Side-chain changes in a minibinder against a CSD domain-containing protein

The starting design was a helical minibinder of 92 residues that laid its first and third helices across the strands and adjoining loops of its target, a CSD domain-containing protein. All structures and binding effects described here were predicted by computation, and none was measured.

Target sequence: MNGTITTWFKDKGFGFIKDENGDNRYFHVIKVANPELIKKDAAVTFEPTTNNKGLSAYAVKVIPESKYIYIAGERLKLTSIKSYLVYSEEVPADTRIDKENAVLSVGVLMSSIRPKSAAKPGEMRSLRKLAITTFQGTTLIFSEDEIDIEATVKLLK

Starting design: SSKAKMEILIVYMELFMELDDDEEALEGIMEMMEEFMEELEERLEEDAEDGEEDDEDLEEMEEALKAMKSWFENFKKNMEAMREEAKKAANQ

The binder's I10, M13, M17, M68 and W71 covered an aromatic patch formed by target F9, F14, F16 and Y26. The binder backbone near the end of helix 1 hydrogen-bonded to target K53, while binder E14 and E63 formed salt bridges with target K12 and K40, respectively. Each round applied swaps to the best design so far, called the parent sequence, and only improvements were carried forward.

Round 1 made E60Y and E63K in helix 3, where E60 lay against target K40 and E63 paired with its charge. With these swaps, predicted affinity fell. Y60 kept the contact and hydrogen-bonded to the backbone of target W8, but K63 only grazed target T7 and D41. Replacing a salt bridge with a like charge probably contributed.

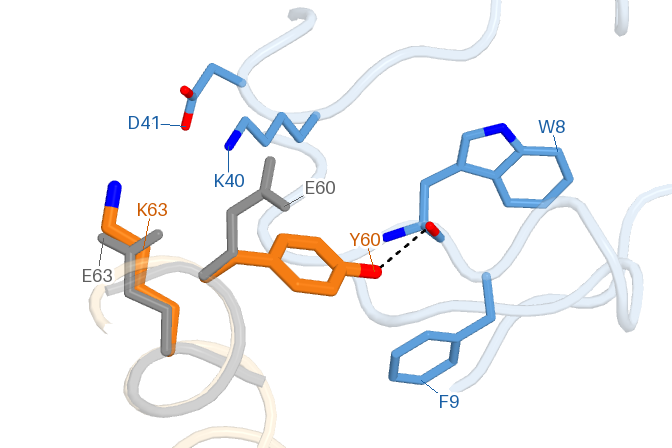
E60Y and E63K near target W8, F9, K40 and D41, with old side chains gray, new ones orange and target residues blue. These views use one predicted model apiece and draw its polar contacts as dashes; only those that persist from model to model count as bonds in the text.

Round 2 combined F16Q, W71Y and F75N. All three binder residues had contacted target K53, and W71 also met target F16, R25, Y26 and L55, hydrogen-bonding to the L55 backbone. The computed verdict on binding was strongly unfavorable. Q16 kept its backbone bond, while Y71 and N75 bonded to the backbone of target K53. The reduced nonpolar surface may have been costly, though no swap was isolated.

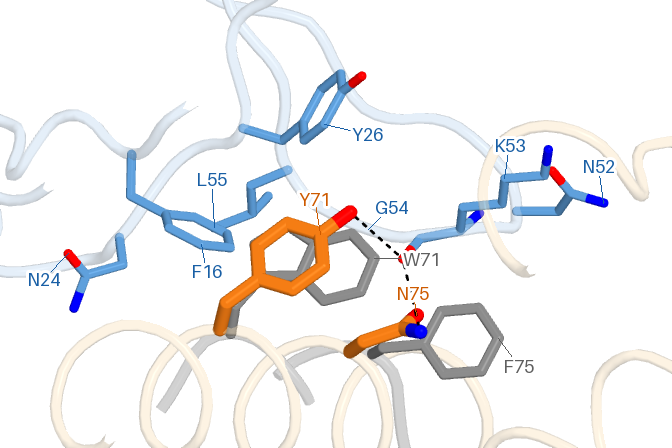
W71Y and F75N beside target F16, N24, Y26 and N52 to L55.

Round 3 introduced M13I and K69R. M13 had reached from helix 1 to target F14, F16 and Y26, whereas K69 had no lasting contact. The pair was expected to leave the complex about as stable as before. I13 touched only target F14, and R69 stayed free. New contacts elsewhere, including binder F16 against target K53, perhaps compensated.

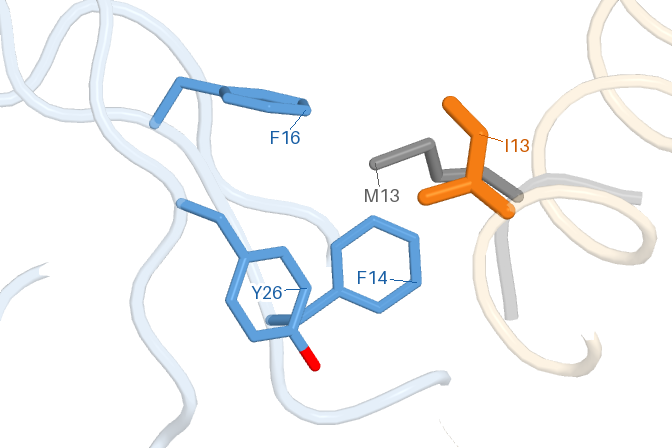
M13I beside target F14, F16 and Y26.

Round 4 altered the binder by E18D, in a residue that skimmed target K53, and A64L, in one that rested on target F9. Its modelled grip was thereby greatly loosened. The variant could not be placed reliably, so its contacts were unknown. One possibility is that leucine was too bulky for the space between helix 3 and the target.

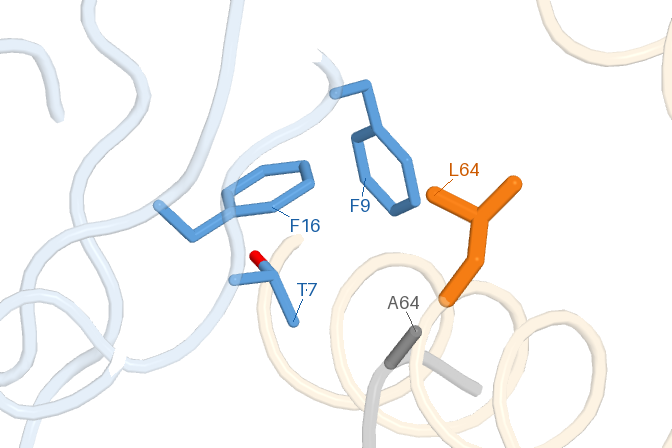
A64L with target T7, F9 and F16.

Round 5 brought I10L, M17F and S70T. I10 had touched target F9, K12 and F14, M17 had met target Y26 and K53, and S70 had hydrogen-bonded to target N24. Predicted binding was worse than that of the parent sequence. L10 and F17 retained their partners, but T70 touched N24 without the bond. That loss, or binder M13 leaving target Y26, may have mattered.

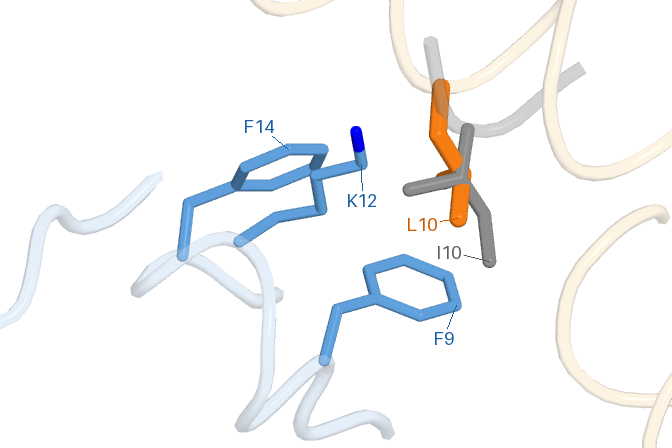
I10L among target F9, K12 and F14.

Round 6 tried E14F, L26P and A67D, one in each helix. The old residues had contacted target K12, K53 and F16, respectively. Afterwards the binder was predicted to hold on far more loosely than the parent sequence. The new phenylalanine traded a salt bridge for contact with target F14, P26 lost touch with the target, and D67 hydrogen-bonded to target T6 and T7. Proline probably disturbed helix 2, and burying a charge against target F16 could have added a penalty.

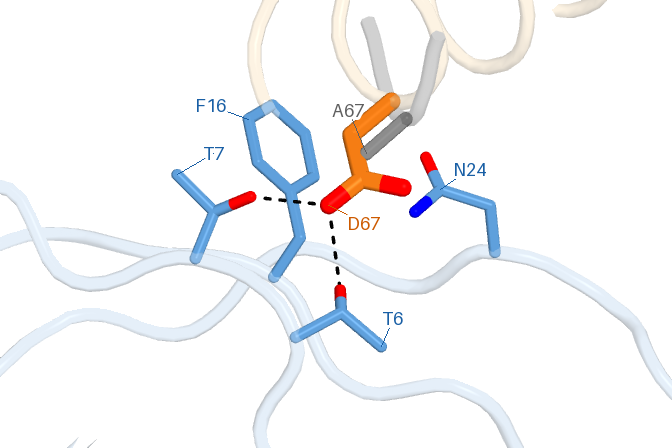
A67D near target T6, T7, F16 and N24.

Round 7 joined I10L to V11F and M68L. I10 had lain among target F9, K12 and F14, V11 had brushed K12, and M68 had spanned target F9 and F16. With these swaps, computed affinity dropped. L10 and F11 kept the old contacts, but L68 no longer reached F9, suggesting that methionine's length was useful. I10L, shared with round 5, could also have contributed.

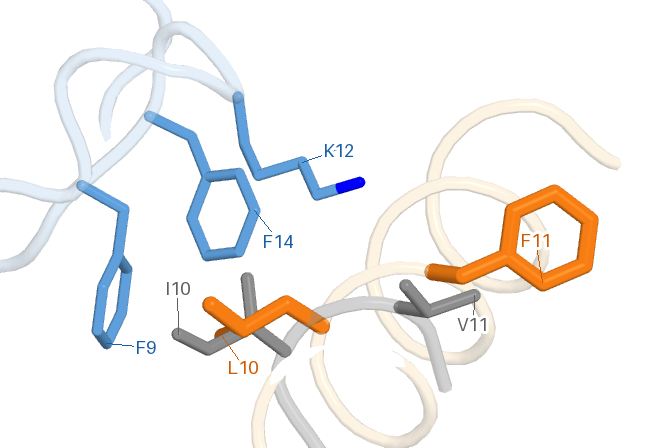
I10L and V11F beside target F9, K12 and F14.

Round 8 made I10Q, at that same site, and N78I, in a helix 3 residue that scarcely reached target T50. The predicted effect on binding was favorable, and both swaps entered the parent sequence. Q10 kept isoleucine's partners, while I78 settled against target T50, G54 and L55. Binder M6 also gained target F9, although binder E14 lost its salt bridge. The added nonpolar contact at 78 was a plausible cause, but neither swap was tested alone.

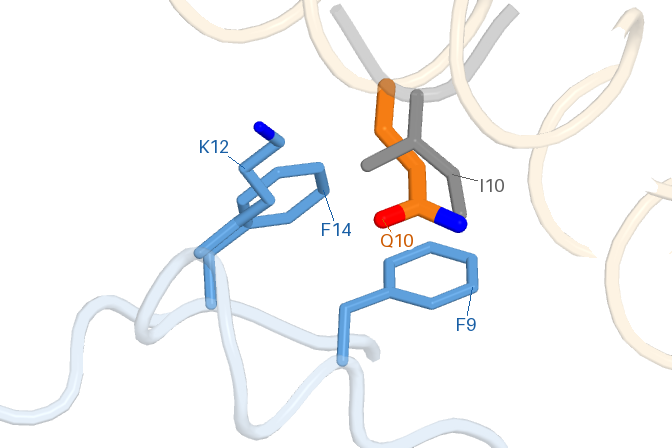
I10Q among target F9, K12 and F14.

Round 9 tested L19A in the loop after helix 1, where the leucine's backbone hydrogen-bonded to target K53. The swap was expected to leave the strength of the complex essentially unchanged. A19 made the same bond, which apparently did not require a large side chain.

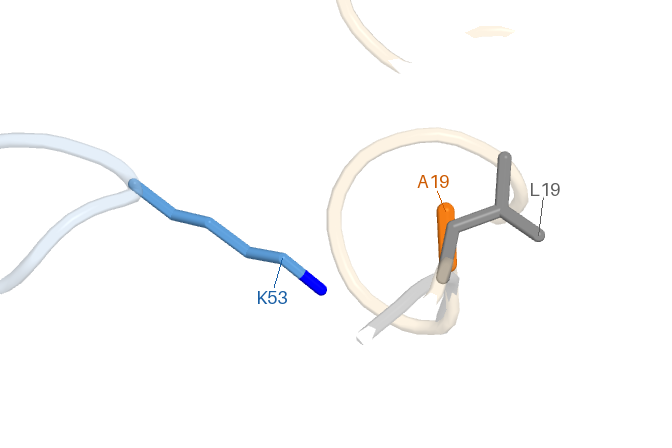
L19A next to target K53.

Round 10 altered the binder by M82R, late in helix 3, where methionine leaned on target N52. Its predicted grip stayed much as it was. R82 also lay against N52, so its long aliphatic stem probably stood in for methionine.

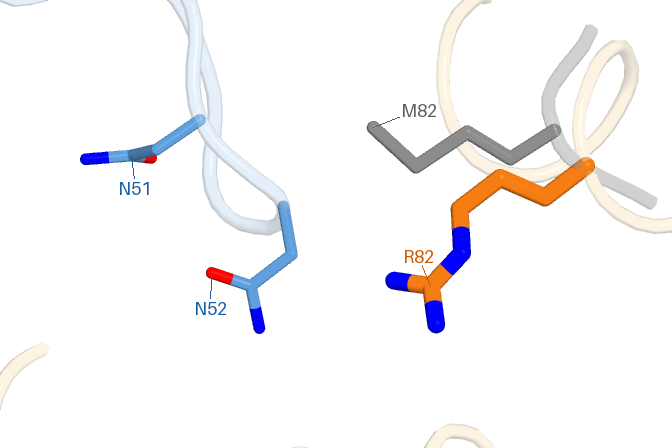
M82R near target N51 and N52.

Round 11 paired E18D with A64I, changing the residues that skimmed target K53 and rested on target F9. Modelled binding was poorer than that of the parent sequence. D18 remained marginal and I64 added target T7, but binder M6, Q10 and F16 lost their packing against target F9, F14 and K53, respectively. As in round 4, bulk at 64 may have disturbed the fit, although both variants also carried aspartate, a poor helix former, at 18.

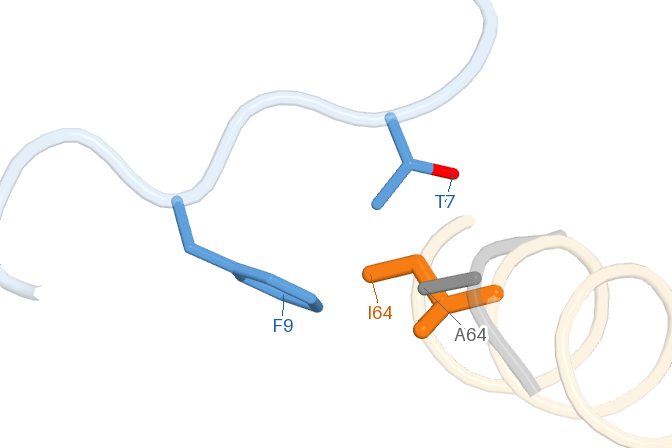
A64I with target T7 and F9.

Round 12 introduced Q10E and E18R. Q10 had touched target F9, K12 and F14, and E18 sat at the fringe of target K53. The binder was then predicted to hold on about as tightly as the parent sequence. E10 gained a salt bridge to K12 but left F14, changes that may have cancelled, and R18 stayed peripheral.

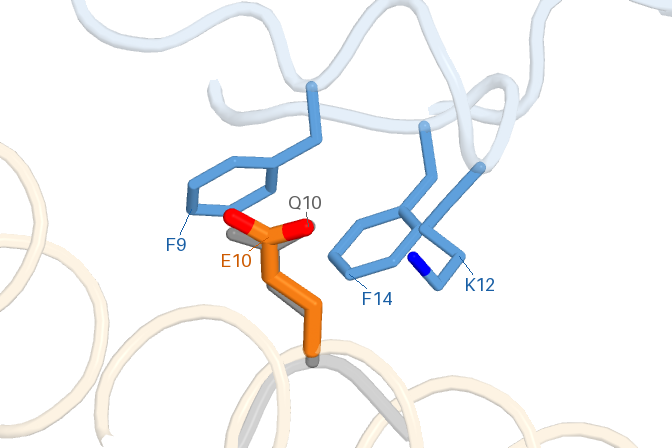
Q10E among target F9, K12 and F14.

Round 13 made the single swap F75V in helix 3, where the ring had pressed against target K53. With it, predicted affinity rose, and V75 joined the parent sequence. Valine still touched K53, while binder W71 lost its packing against target L55, so the contacts did not explain the gain. A smaller nonpolar group may simply have fitted better beside the target loop.

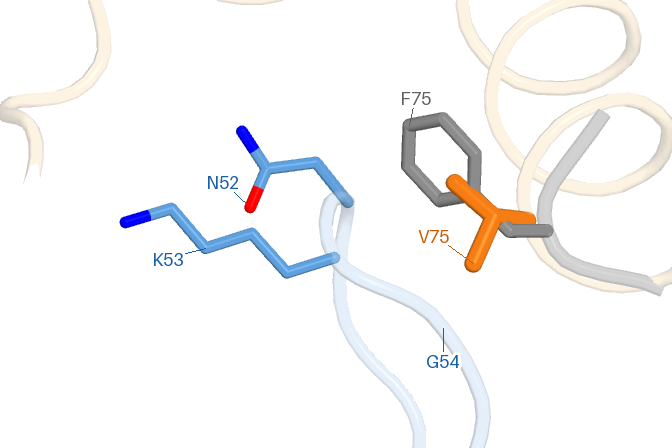
F75V beside target N52, K53 and G54.

Round 14 combined M13V, S70N and M82I. M13 had covered target F14, F16 and Y26, S70 had hydrogen-bonded to target N24, and M82 by then met target N51 and N52. The computed binding verdict was favorable, and all three were carried forward. V13 kept F14 and Y26, I82 kept N52, and N70 bonded to both the side chain and backbone of N24. Binder A67 shifted from target F16 to N24. An amide can both donate and accept hydrogen bonds, which may have helped at 70, though its share could not be separated.

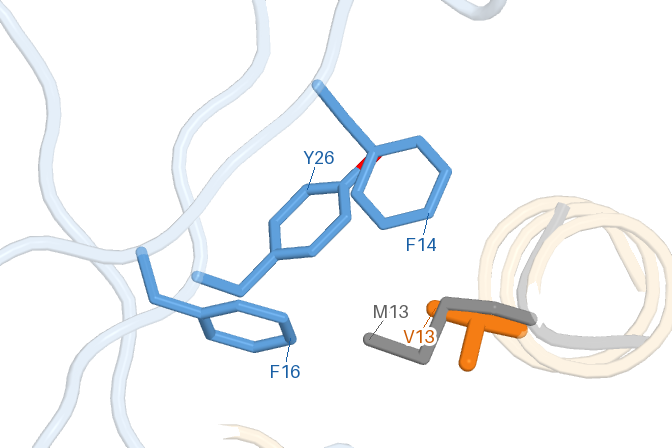
M13V beside target F14, F16 and Y26.

Round 15 applied F16N, E18R and L26P around target K53, which binder F16 and L26 had flanked and E18 had only approached. These swaps were expected to weaken the complex severely. No dependable bound arrangement emerged from which to read contacts. Proline in helix 2 was again a suspect, as in round 6, alongside removal of the binder's ring at 16.

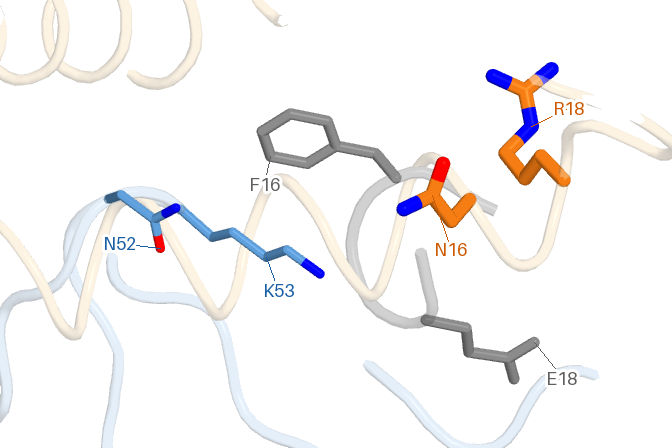
F16N and E18R near target N52 and K53, with the variant laid onto the pose of the parent sequence.

Round 16 altered the binder by E60D, shortening a glutamate that now made only glancing contact with target K40. Its modelled grip remained about the same. D60 formed a salt bridge with K40, perhaps too exposed to water to add much.

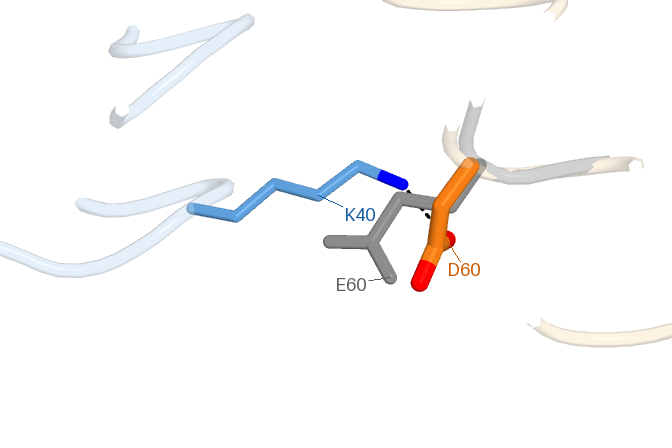
E60D next to target K40.

Round 17 made V11D, D22E and I82R. V11 had brushed target K12, the loop residue D22 had no regular partner, and I82 had rested on target N52. Predicted binding was on par with that of the parent sequence. D11 formed a salt bridge with K12, E22 stayed free, and R82 kept N52, again suggesting that extra charge pairs at the rim counted for little.

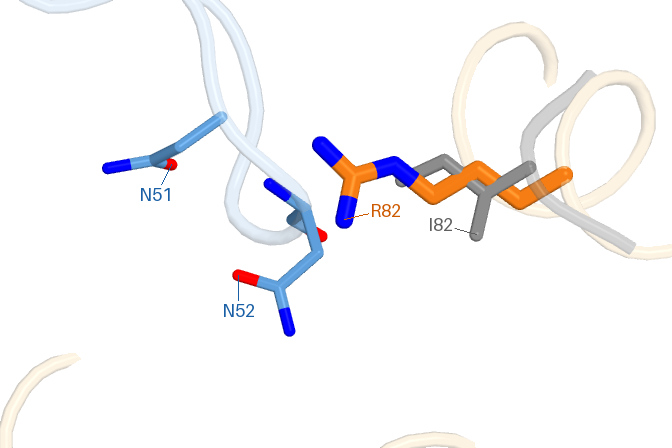
I82R near target N51 and N52.

The best design overall came from round 14. It carried I10Q, M13V, S70N, F75V, N78I and M82I, had a confidently modelled interface, and was predicted to bind far better than the start.

Final design: SSKAKMEILQVYVELFMELDDDEEALEGIMEMMEEFMEELEERLEEDAEDGEEDDEDLEEMEEALKAMKNWFENVKKIMEAIREEAKKAANQ

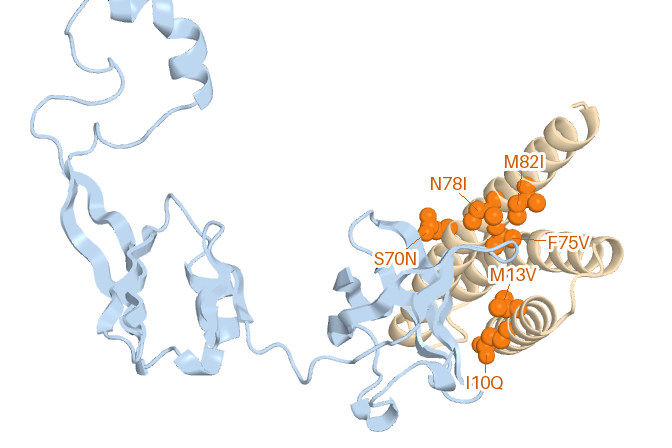
The final complex, with the target pale blue, the binder pale orange and side chains that differ from the start as orange spheres.

The predictions favored a binder that covered the target's aromatic patch with mostly nonpolar side chains, namely M6, V13, M17, A64, M68 and W71, with glutamine or glutamate accepted at 10. Along the target stretch from T50 to L55, they favored backbone hydrogen bonds from binder positions 16, 17 and 19, supported by binder F16 and L26 and by compact nonpolar residues at 75 and 78. The preferred polar contacts were an amide at 70 for target N24 and an acid at 63 for target K40. Among the gains, only valine at 75 was isolated, while binder positions 19 and 82 tolerated quite different side chains, and added salt bridges brought no clear benefit. On the evidence of combined swaps, the predictions disfavored proline at 26, bulk at 64, lysine at 63, aspartate at 67, leucine at 10 or 68, and smaller, more polar replacements for the binder's rings at 16, 71 and 75.